# Nanobody edits against a Cyclobacteriaceae four-helix bundle protein

The target is a four-helix bundle protein from Cyclobacteriaceae.

Target sequence: MEKHDSFEDLVCWQKAYELKTDIKRIVLDKLPKPERFELYSQIQSASRSATANIAEGWGRFHYLDSRKFYYNSRGSLAEIIDHLIEARDCGYISLEEFDCLKSQTLSAIRVLNGYIKYVKKKADSGEKGY

Starting nanobody, numbered sequentially rather than by an antibody scheme: DVQLQASGGGSVQAGGSLRLSCVASQNISDFVSEGWYRQVPGSQRERVALIDDDGTEYAGSVEGRFTISRDNAKNSIYLQMNNLKPEDSAVYYCRALYVRTYWGQGTQVTVSS

Here is the predicted structure of the unmutated complex.
């Protein structure tokens, strides 16, 4: 086995990353120019924050220090749903695209919640970091 | 940290049945999903069946013949394989999706004509 330990091995990061990639392809590349510094910027920021906060939490080494970053990631995932509602309401994405991306985002939140529980269990057992 | 122990493989004639078992070292209710994969030498490992809180999913080549299930009380995931065909011969691996992806050691299934 030649894999190196990295936040890239975390299922919660993988799901957030897939979502970020799908949002770029399905939503961001379709937004009209007037949205470049409005909805485009907001969705891009939230999707990048979702993956970056997981990576930063992982990089902190101590489970107790890392949890705030995982909560921030979850907040960013929730913001994505709010922005997707706006994209749907403006007609930038179809109802089918919206439903699919919302479902994917909720799934990413569930996976991240599982990881937060895992981190809490490790902290409670006295284990300091990954 | 999560250990998966697969068993139940063996040799069977075409048309027969086998039941694979995979026992986890901790509560499987914590897993995001579980699945069975198979691999023949020289090929990539392929998905056979998945199970999560939303339901089950099967490869088209096994649909209607294979059934994935789980028993939370026994921390076990099962694959019931009916009407086996020679092309089902492979090493079967269980997989758990949790904080990371975890794999069992694999169990050989051999189906003779």
């Amino acid at each position: 086995m030649e894999k190196h330990d990295s936040f890239e091995d975390l299922v919660c990061w993988q799901k957030a990353y897939e979502l970020k990639t799908d949002i770029k392809r399905i939503v961001l590349d379709k937004l009209p120019k007037p949205e470049r510094f409005e909805l485009y910027s907001q969705i891009q920021s939230a999707s990048r924050s979702a993956t970056a906060n997981i990576a930063e939490g992982w990089g902190r080494f101590h489970y107790l220090d890392s949890r705030k970053f995982y909560y921030n990631s979850r907040g960013s995932l929730a913001e994505i749903i709010d922005h997707l509602i706006e994209a749907r309401d403006c007609g930038y994405i179809s109802l089918e695209e919206f439903d699919c991306l919302k479902s994917q985002t909720l799934s990413a939140i569930r996976v991240l919640n599982g990881y937060i529980k895992y981190v809490k269990k490790k902290a409670d057992s006295g284990e300091k970091g990954y | 940290d999560v250990q998966l122990q697969a068993s139940g493989g063996g040799s069977v004639q075409a048309g027969g049945s086998l039941r694979l078992s995979c026992v986890a070292s901790q509560n499987i209710s914590d897993f995001v999903s579980e699945g069975w994969y198979r691999q023949v030498p020289g090929s990539q490992r392929e998905r056979v069946a998945l199970i999560d809180d939303d339901g089950t999913e099967y490869a088209g080549s096994v649909e209607g013949r294979f059934t994935i299930s789980r028993d939370n009380a026994k921390n076990s995931i099962y694959l019931q394989m009916n009407n086996l065909k020679p092309e089902d011969s492979a090493v079967y691996y269980c997989r758990a999706l949790y904080v990371r992806t975890y794999w069992g050691q694999g169990t050989q299934v051999t189906v003779s004509s």

Every structure and every effect on binding reported here comes from computation, not from experiment.

## The CDR3 and CDR1 loops

Predicted binding to the target falls after Y98W and V99S, two neighbouring edits in the binder's CDR3. The first enlarges an aromatic ring, and the second trades a branched hydrophobic side chain for a small polar one. Neither the starting design nor this mutant docks in a reliable position, so contacts cannot explain the decline. The starting design remains the running best.

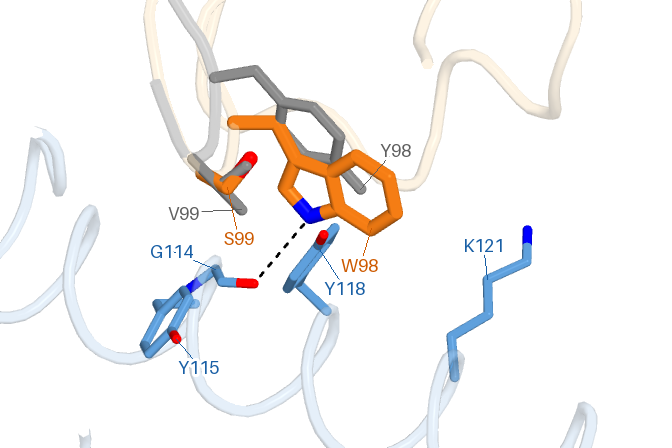
Y98W and V99S are shown with target Gly114, Tyr115, Tyr118 and Lys121, with old side chains in gray, new ones in orange and target residues in blue. In every panel, a dashed line is a polar contact in that particular model; the text goes by what most predictions agree on, which may be fewer bonds.

D30S in CDR1, together with R100S in CDR3, weakens predicted binding. The mutant replaces one negative and one positive side chain with serine, which is short and neutral. Its placement on the target is as uncertain as before, leaving no basis for blaming either edit. Both are dropped.

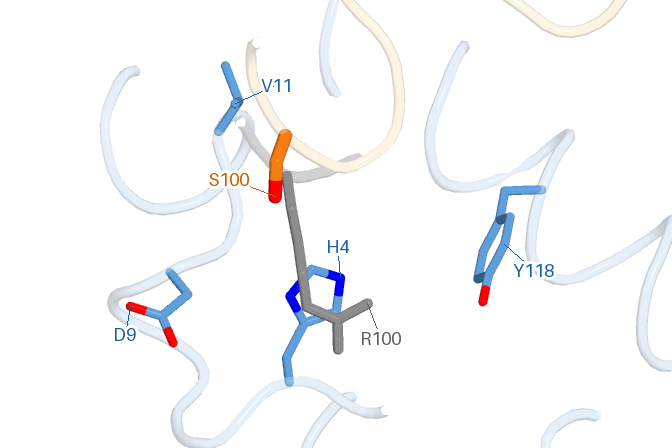
R100S is shown with target His4, Asp9, Val11 and Tyr118.

Modelled binding by the mutant carrying V99L and T101V trails that of the running best. Leucine lengthens the side chain at binder position 99, and valine replaces the hydroxyl of Thr101 with a methyl group. This more hydrophobic CDR3 still finds no well-defined position on the target, and the edits are not kept.

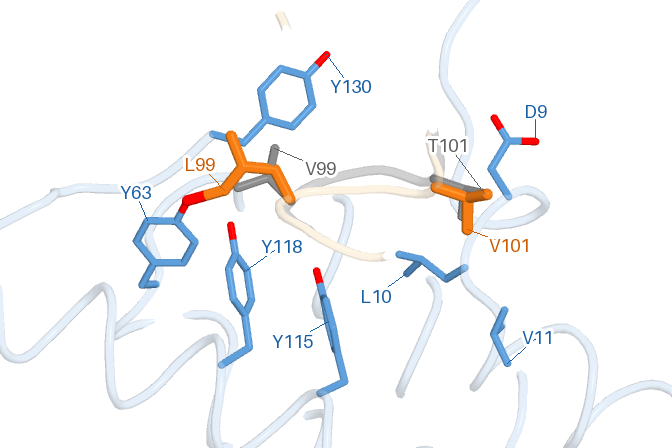
V99L and T101V are shown with target Asp9, Leu10, Val11, Tyr115 and Tyr118, with the old binder laid onto the new pose.

With R100S and T101V combined, the binder is expected to bind worse. The mutant loses a positive charge and gains a small hydrophobic side chain next to it, again without a dependable docked structure. Each edit has now appeared in two unfavorable pairs, but neither has been tested alone. The starting design stays in place.

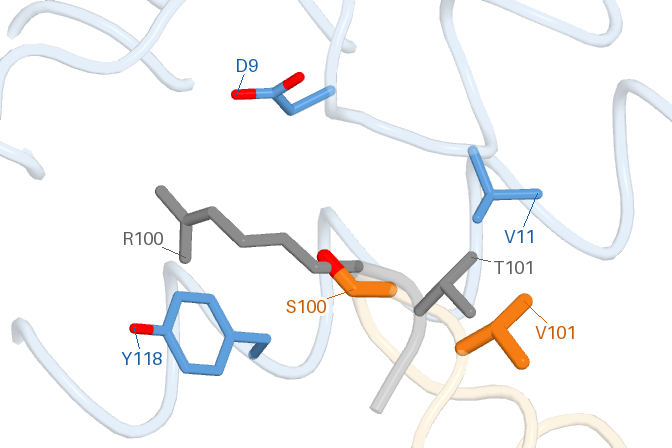
R100S and T101V are shown with target Asp9, Val11 and Tyr118.

## CDR2 and the CDR3 contacts around target Val11

For binding to the target, D53Y in CDR2 is predicted to be beneficial. With Asp53 the binder has no reliable placement, whereas with Tyr53 it settles into a defined one, the new side chain resting against target Arg110. A tyrosine offers a broad surface to a long side chain such as arginine, and it probably costs less to shield from water than a carboxylate does. Because the edit is made alone, the gain can be assigned to it. This mutant becomes the running best.

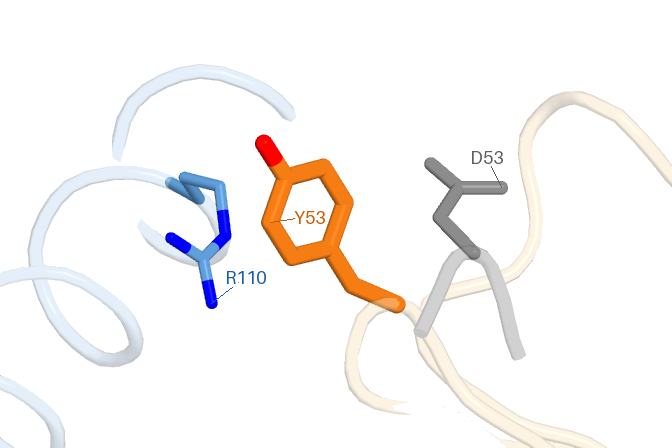
D53Y is shown with target Arg110.

Computed binding rises greatly after L97E and V99I in CDR3. Binder Leu97 lies against target Val11, and Glu97 preserves that contact while adding a salt bridge to target Lys15. Glutamate suits such a spot because its methylene groups can cover a hydrophobic neighbour while its carboxylate reaches a positive charge.

At binder position 99, valine and isoleucine make the same contacts: the backbone forms a hydrogen bond with the backbone of target Val11, and the side chain sits against target Tyr115 and Tyr118. The extra carbon of isoleucine may fill that space more completely. The salt bridge is the more visible change, but the paired edits do not show how the gain divides between them. Both are carried forward.

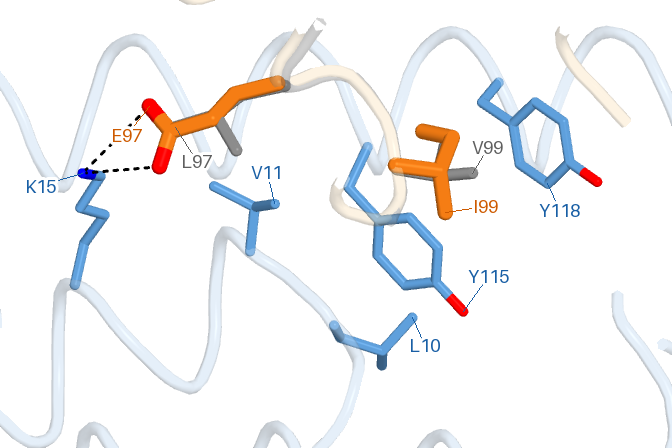
L97E and V99I are shown with target Leu10, Val11, Lys15, Tyr115 and Tyr118.

D54R in CDR2, together with R100I in CDR3, improves predicted binding. Binder position 54 makes no lasting contact with the target as either aspartate or arginine. At position 100, isoleucine takes over the contact that arginine makes with target Asp9. Although Arg100 and Asp9 carry opposite charges, they form no salt bridge in the model, so the lost charge may have been contributing little.

The clearer changes lie elsewhere. Binder Val32 in CDR1 gains contact with target Val11, while binder Tyr53 leaves Arg110 and picks up target Ser103 and Gln104. A better-seated binder could account for the gain, though which edit brings this about is unresolved. The mutant, with both edits, becomes the running best.

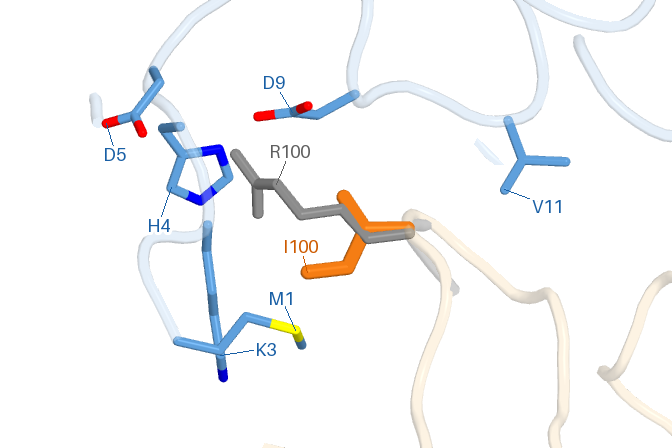
R100I is shown with target Met1, His4, Asp9 and Val11.

## Binder position 53 and the CDR1 and CDR3 side chains

Predicted binding by the mutant carrying V32T and Y53W falls short of that of the running best. Binder Val32 touches both Val11 and Val111 of the target, but Thr32 retains only Val111. Threonine has nearly the shape of valine, yet its hydroxyl is likely a poor match for these hydrophobic neighbours. Trp53 covers the same helical residues as Tyr53, namely target Ser103, Gln104 and Ser107. The contacts therefore point toward position 32, without excluding a cost from the larger ring. Neither edit is kept.

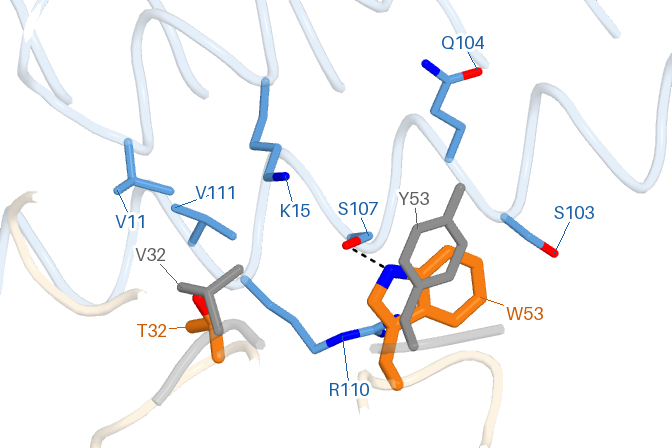
V32T and Y53W are shown with target Val11, Ser103, Gln104, Ser107 and Val111.

As for Y53D and I100G, the binder ends up binding far worse in the model. The restored Asp53 forms a hydrogen bond with target Ser107 and a salt bridge with target Arg110, but gives up the tyrosine's broad contact along the helix. Gly100 has no side chain to set against target Asp9, and only grazes that residue, His4 and Val11. Glycine may also make CDR3 more flexible. The new polar bonds apparently do not repay the combined losses, a reminder that gaining a salt bridge need not improve a design. Both edits are dropped.

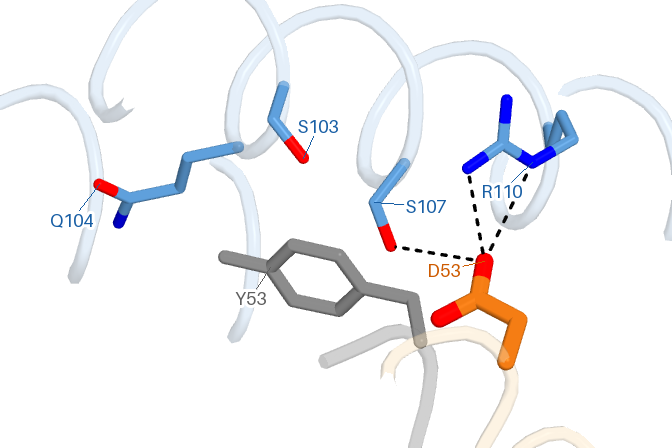
Y53D is shown with target Ser103, Gln104, Ser107 and Arg110.

For predicted binding, the pairing of Y53N and I99W is very harmful. Asn53 loses the tyrosine's contacts with target Ser103, Gln104 and Ser107 and merely brushes Arg110. Trp99 keeps the backbone hydrogen bond and the contacts with target Tyr115 and Tyr118, and also reaches target His4 and Leu10.

The binder as a whole shifts, so that its Ile100 meets target Leu10 and its Val32 parts from target Val11. The bulky tryptophan may push it out of position, the smaller asparagine may fail to hold it there, or both may contribute. The running best is unchanged.

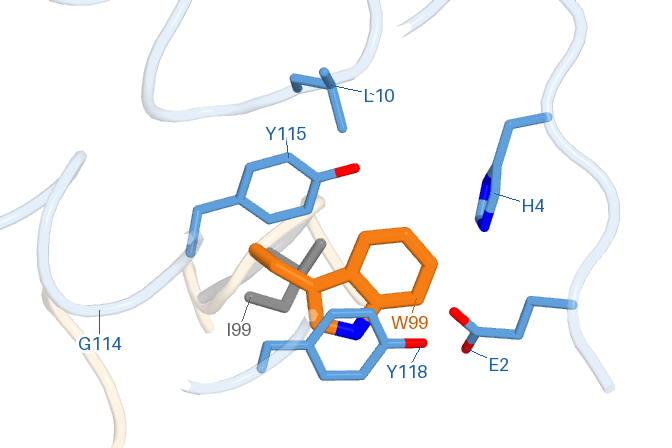
I99W is shown with target His4, Leu10, Tyr115 and Tyr118.

## CDR3 and the contacts on either side

Computed binding is essentially unchanged after I100L. Like isoleucine, Leu100 lies against target Asp9, and it additionally touches target His4 and Leu10. The two side chains have the same size and similar hydrophobicity, and the site appears to accept either branching pattern. Since the wider contact brings no clear advantage, Ile100 is retained.

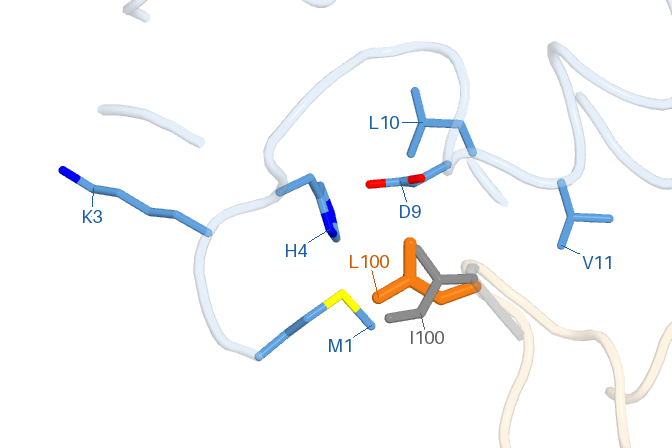
I100L is shown with target His4, Asp9, Leu10 and Val11.

Y98W together with I99F weakens modelled binding. Binder Tyr98 has only glancing contact with target Val11 and Tyr118, and Trp98 skims Val11 alone. Phe99 preserves the backbone hydrogen bond to Val11 and the contacts with target Tyr115 and Tyr118. These small differences do not explain the decline well. A rigid ring may fit beside the target's tyrosines less comfortably than isoleucine does, but the edit at position 98 could also be responsible. Neither is adopted.

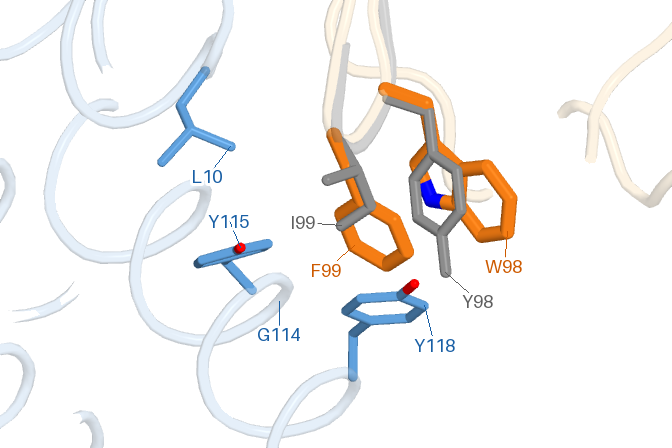
Y98W and I99F are shown with target Leu10, Gly114, Tyr115 and Tyr118.

Predicted binding by the mutant carrying Y53S and Y98N lags far behind that of the running best. Both edits replace a tyrosine with a small polar residue, and the binder no longer docks reliably. In the running best, Tyr53 lies along target Ser103, Gln104 and Ser107, while Tyr98 is marginal to the interface. Loss of the ring at position 53 is thus the more plausible cause, although Tyr98 could help shape CDR3. Both tyrosines stay.

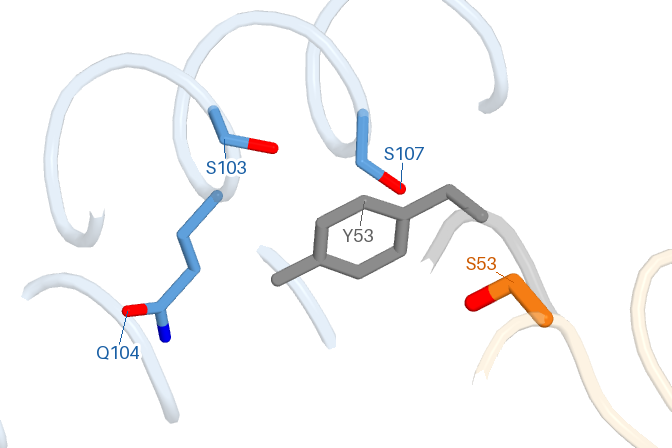
Y53S is shown with target Ser103, Gln104 and Ser107.

With E97D and T101I, the binder is expected to bind worse. Asp97 still touches target Val11, but the salt bridge to target Lys15 is gone. Aspartate has the charge of glutamate with one methylene fewer, which suggests that reach matters here. Binder position 101 stays peripheral: threonine lightly touches target Met1, Val11 and Gln14, and isoleucine does the same with Asp9, Val11 and Gln14. The broken salt bridge is the likelier explanation, though the pair does not isolate it. Both edits are discarded.

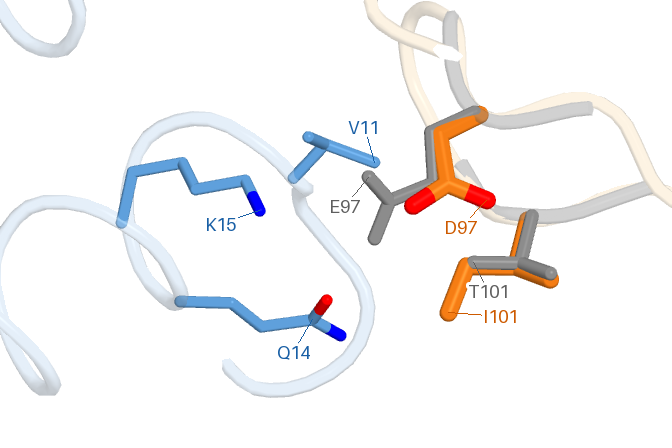
E97D and T101I are shown with target Val11, Gln14 and Lys15.

For binding to the target, V32M is predicted to be harmful. Met32 keeps valine's contact with target Val111 but loses the one with Val11. Binder Tyr53 also returns to target Arg110, giving up Ser103 and Gln104. Methionine is hydrophobic, so its longer, unbranched shape is the probable problem, and this single edit is enough to alter contacts in CDR2. Val32 is retained.

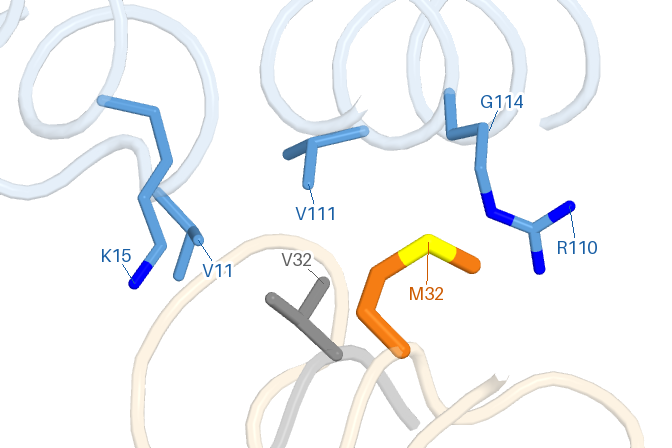
V32M is shown with target Val11, Lys15, Arg110, Val111 and Gly114.

## The resulting interface

The best design overall carries D53Y, D54R, L97E, V99I and R100I. It has a confidently modelled interface and is predicted to bind far better than the starting nanobody.

Final sequence: DVQLQASGGGSVQAGGSLRLSCVASQNISDFVSEGWYRQVPGSQRERVALIDYRGTEYAGSVEGRFTISRDNAKNSIYLQMNNLKPEDSAVYYCRAEYIITYWGQGTQVTVSS

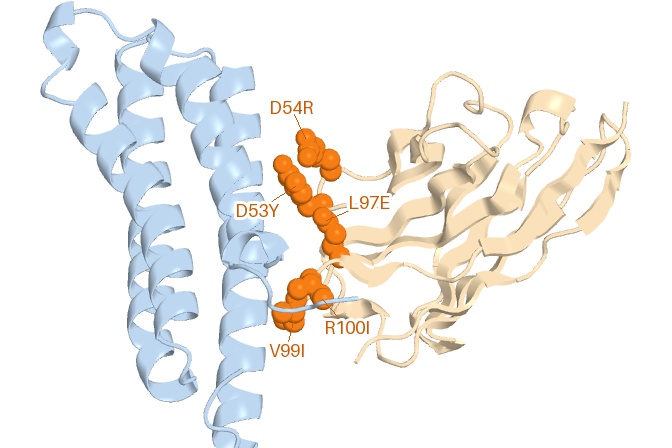
The final complex is shown with the target in pale blue, the binder in pale orange and the side chains that differ from the start as orange spheres.

The predictions favor a binder that surrounds target Val11 while also covering the helix that runs from Ser103 to Tyr118. In CDR3, they favor glutamate at position 97, long enough to reach target Lys15, and isoleucine at position 99, set against target Tyr115 and Tyr118 with its backbone bonded to Val11. Position 100 takes isoleucine or leucine beside target Asp9. In CDR1, a compact valine at position 32 spans target Val11 and Val111, and in CDR2, a tyrosine at position 53 covers target Ser103, Gln104 and Ser107. Binder Arg54 has no established role.

The predictions disfavor methionine at position 32. On the evidence of paired edits, they also argue against small polar residues at position 53, threonine at 32, aspartate at 97, aromatic rings at 99 and glycine at 100.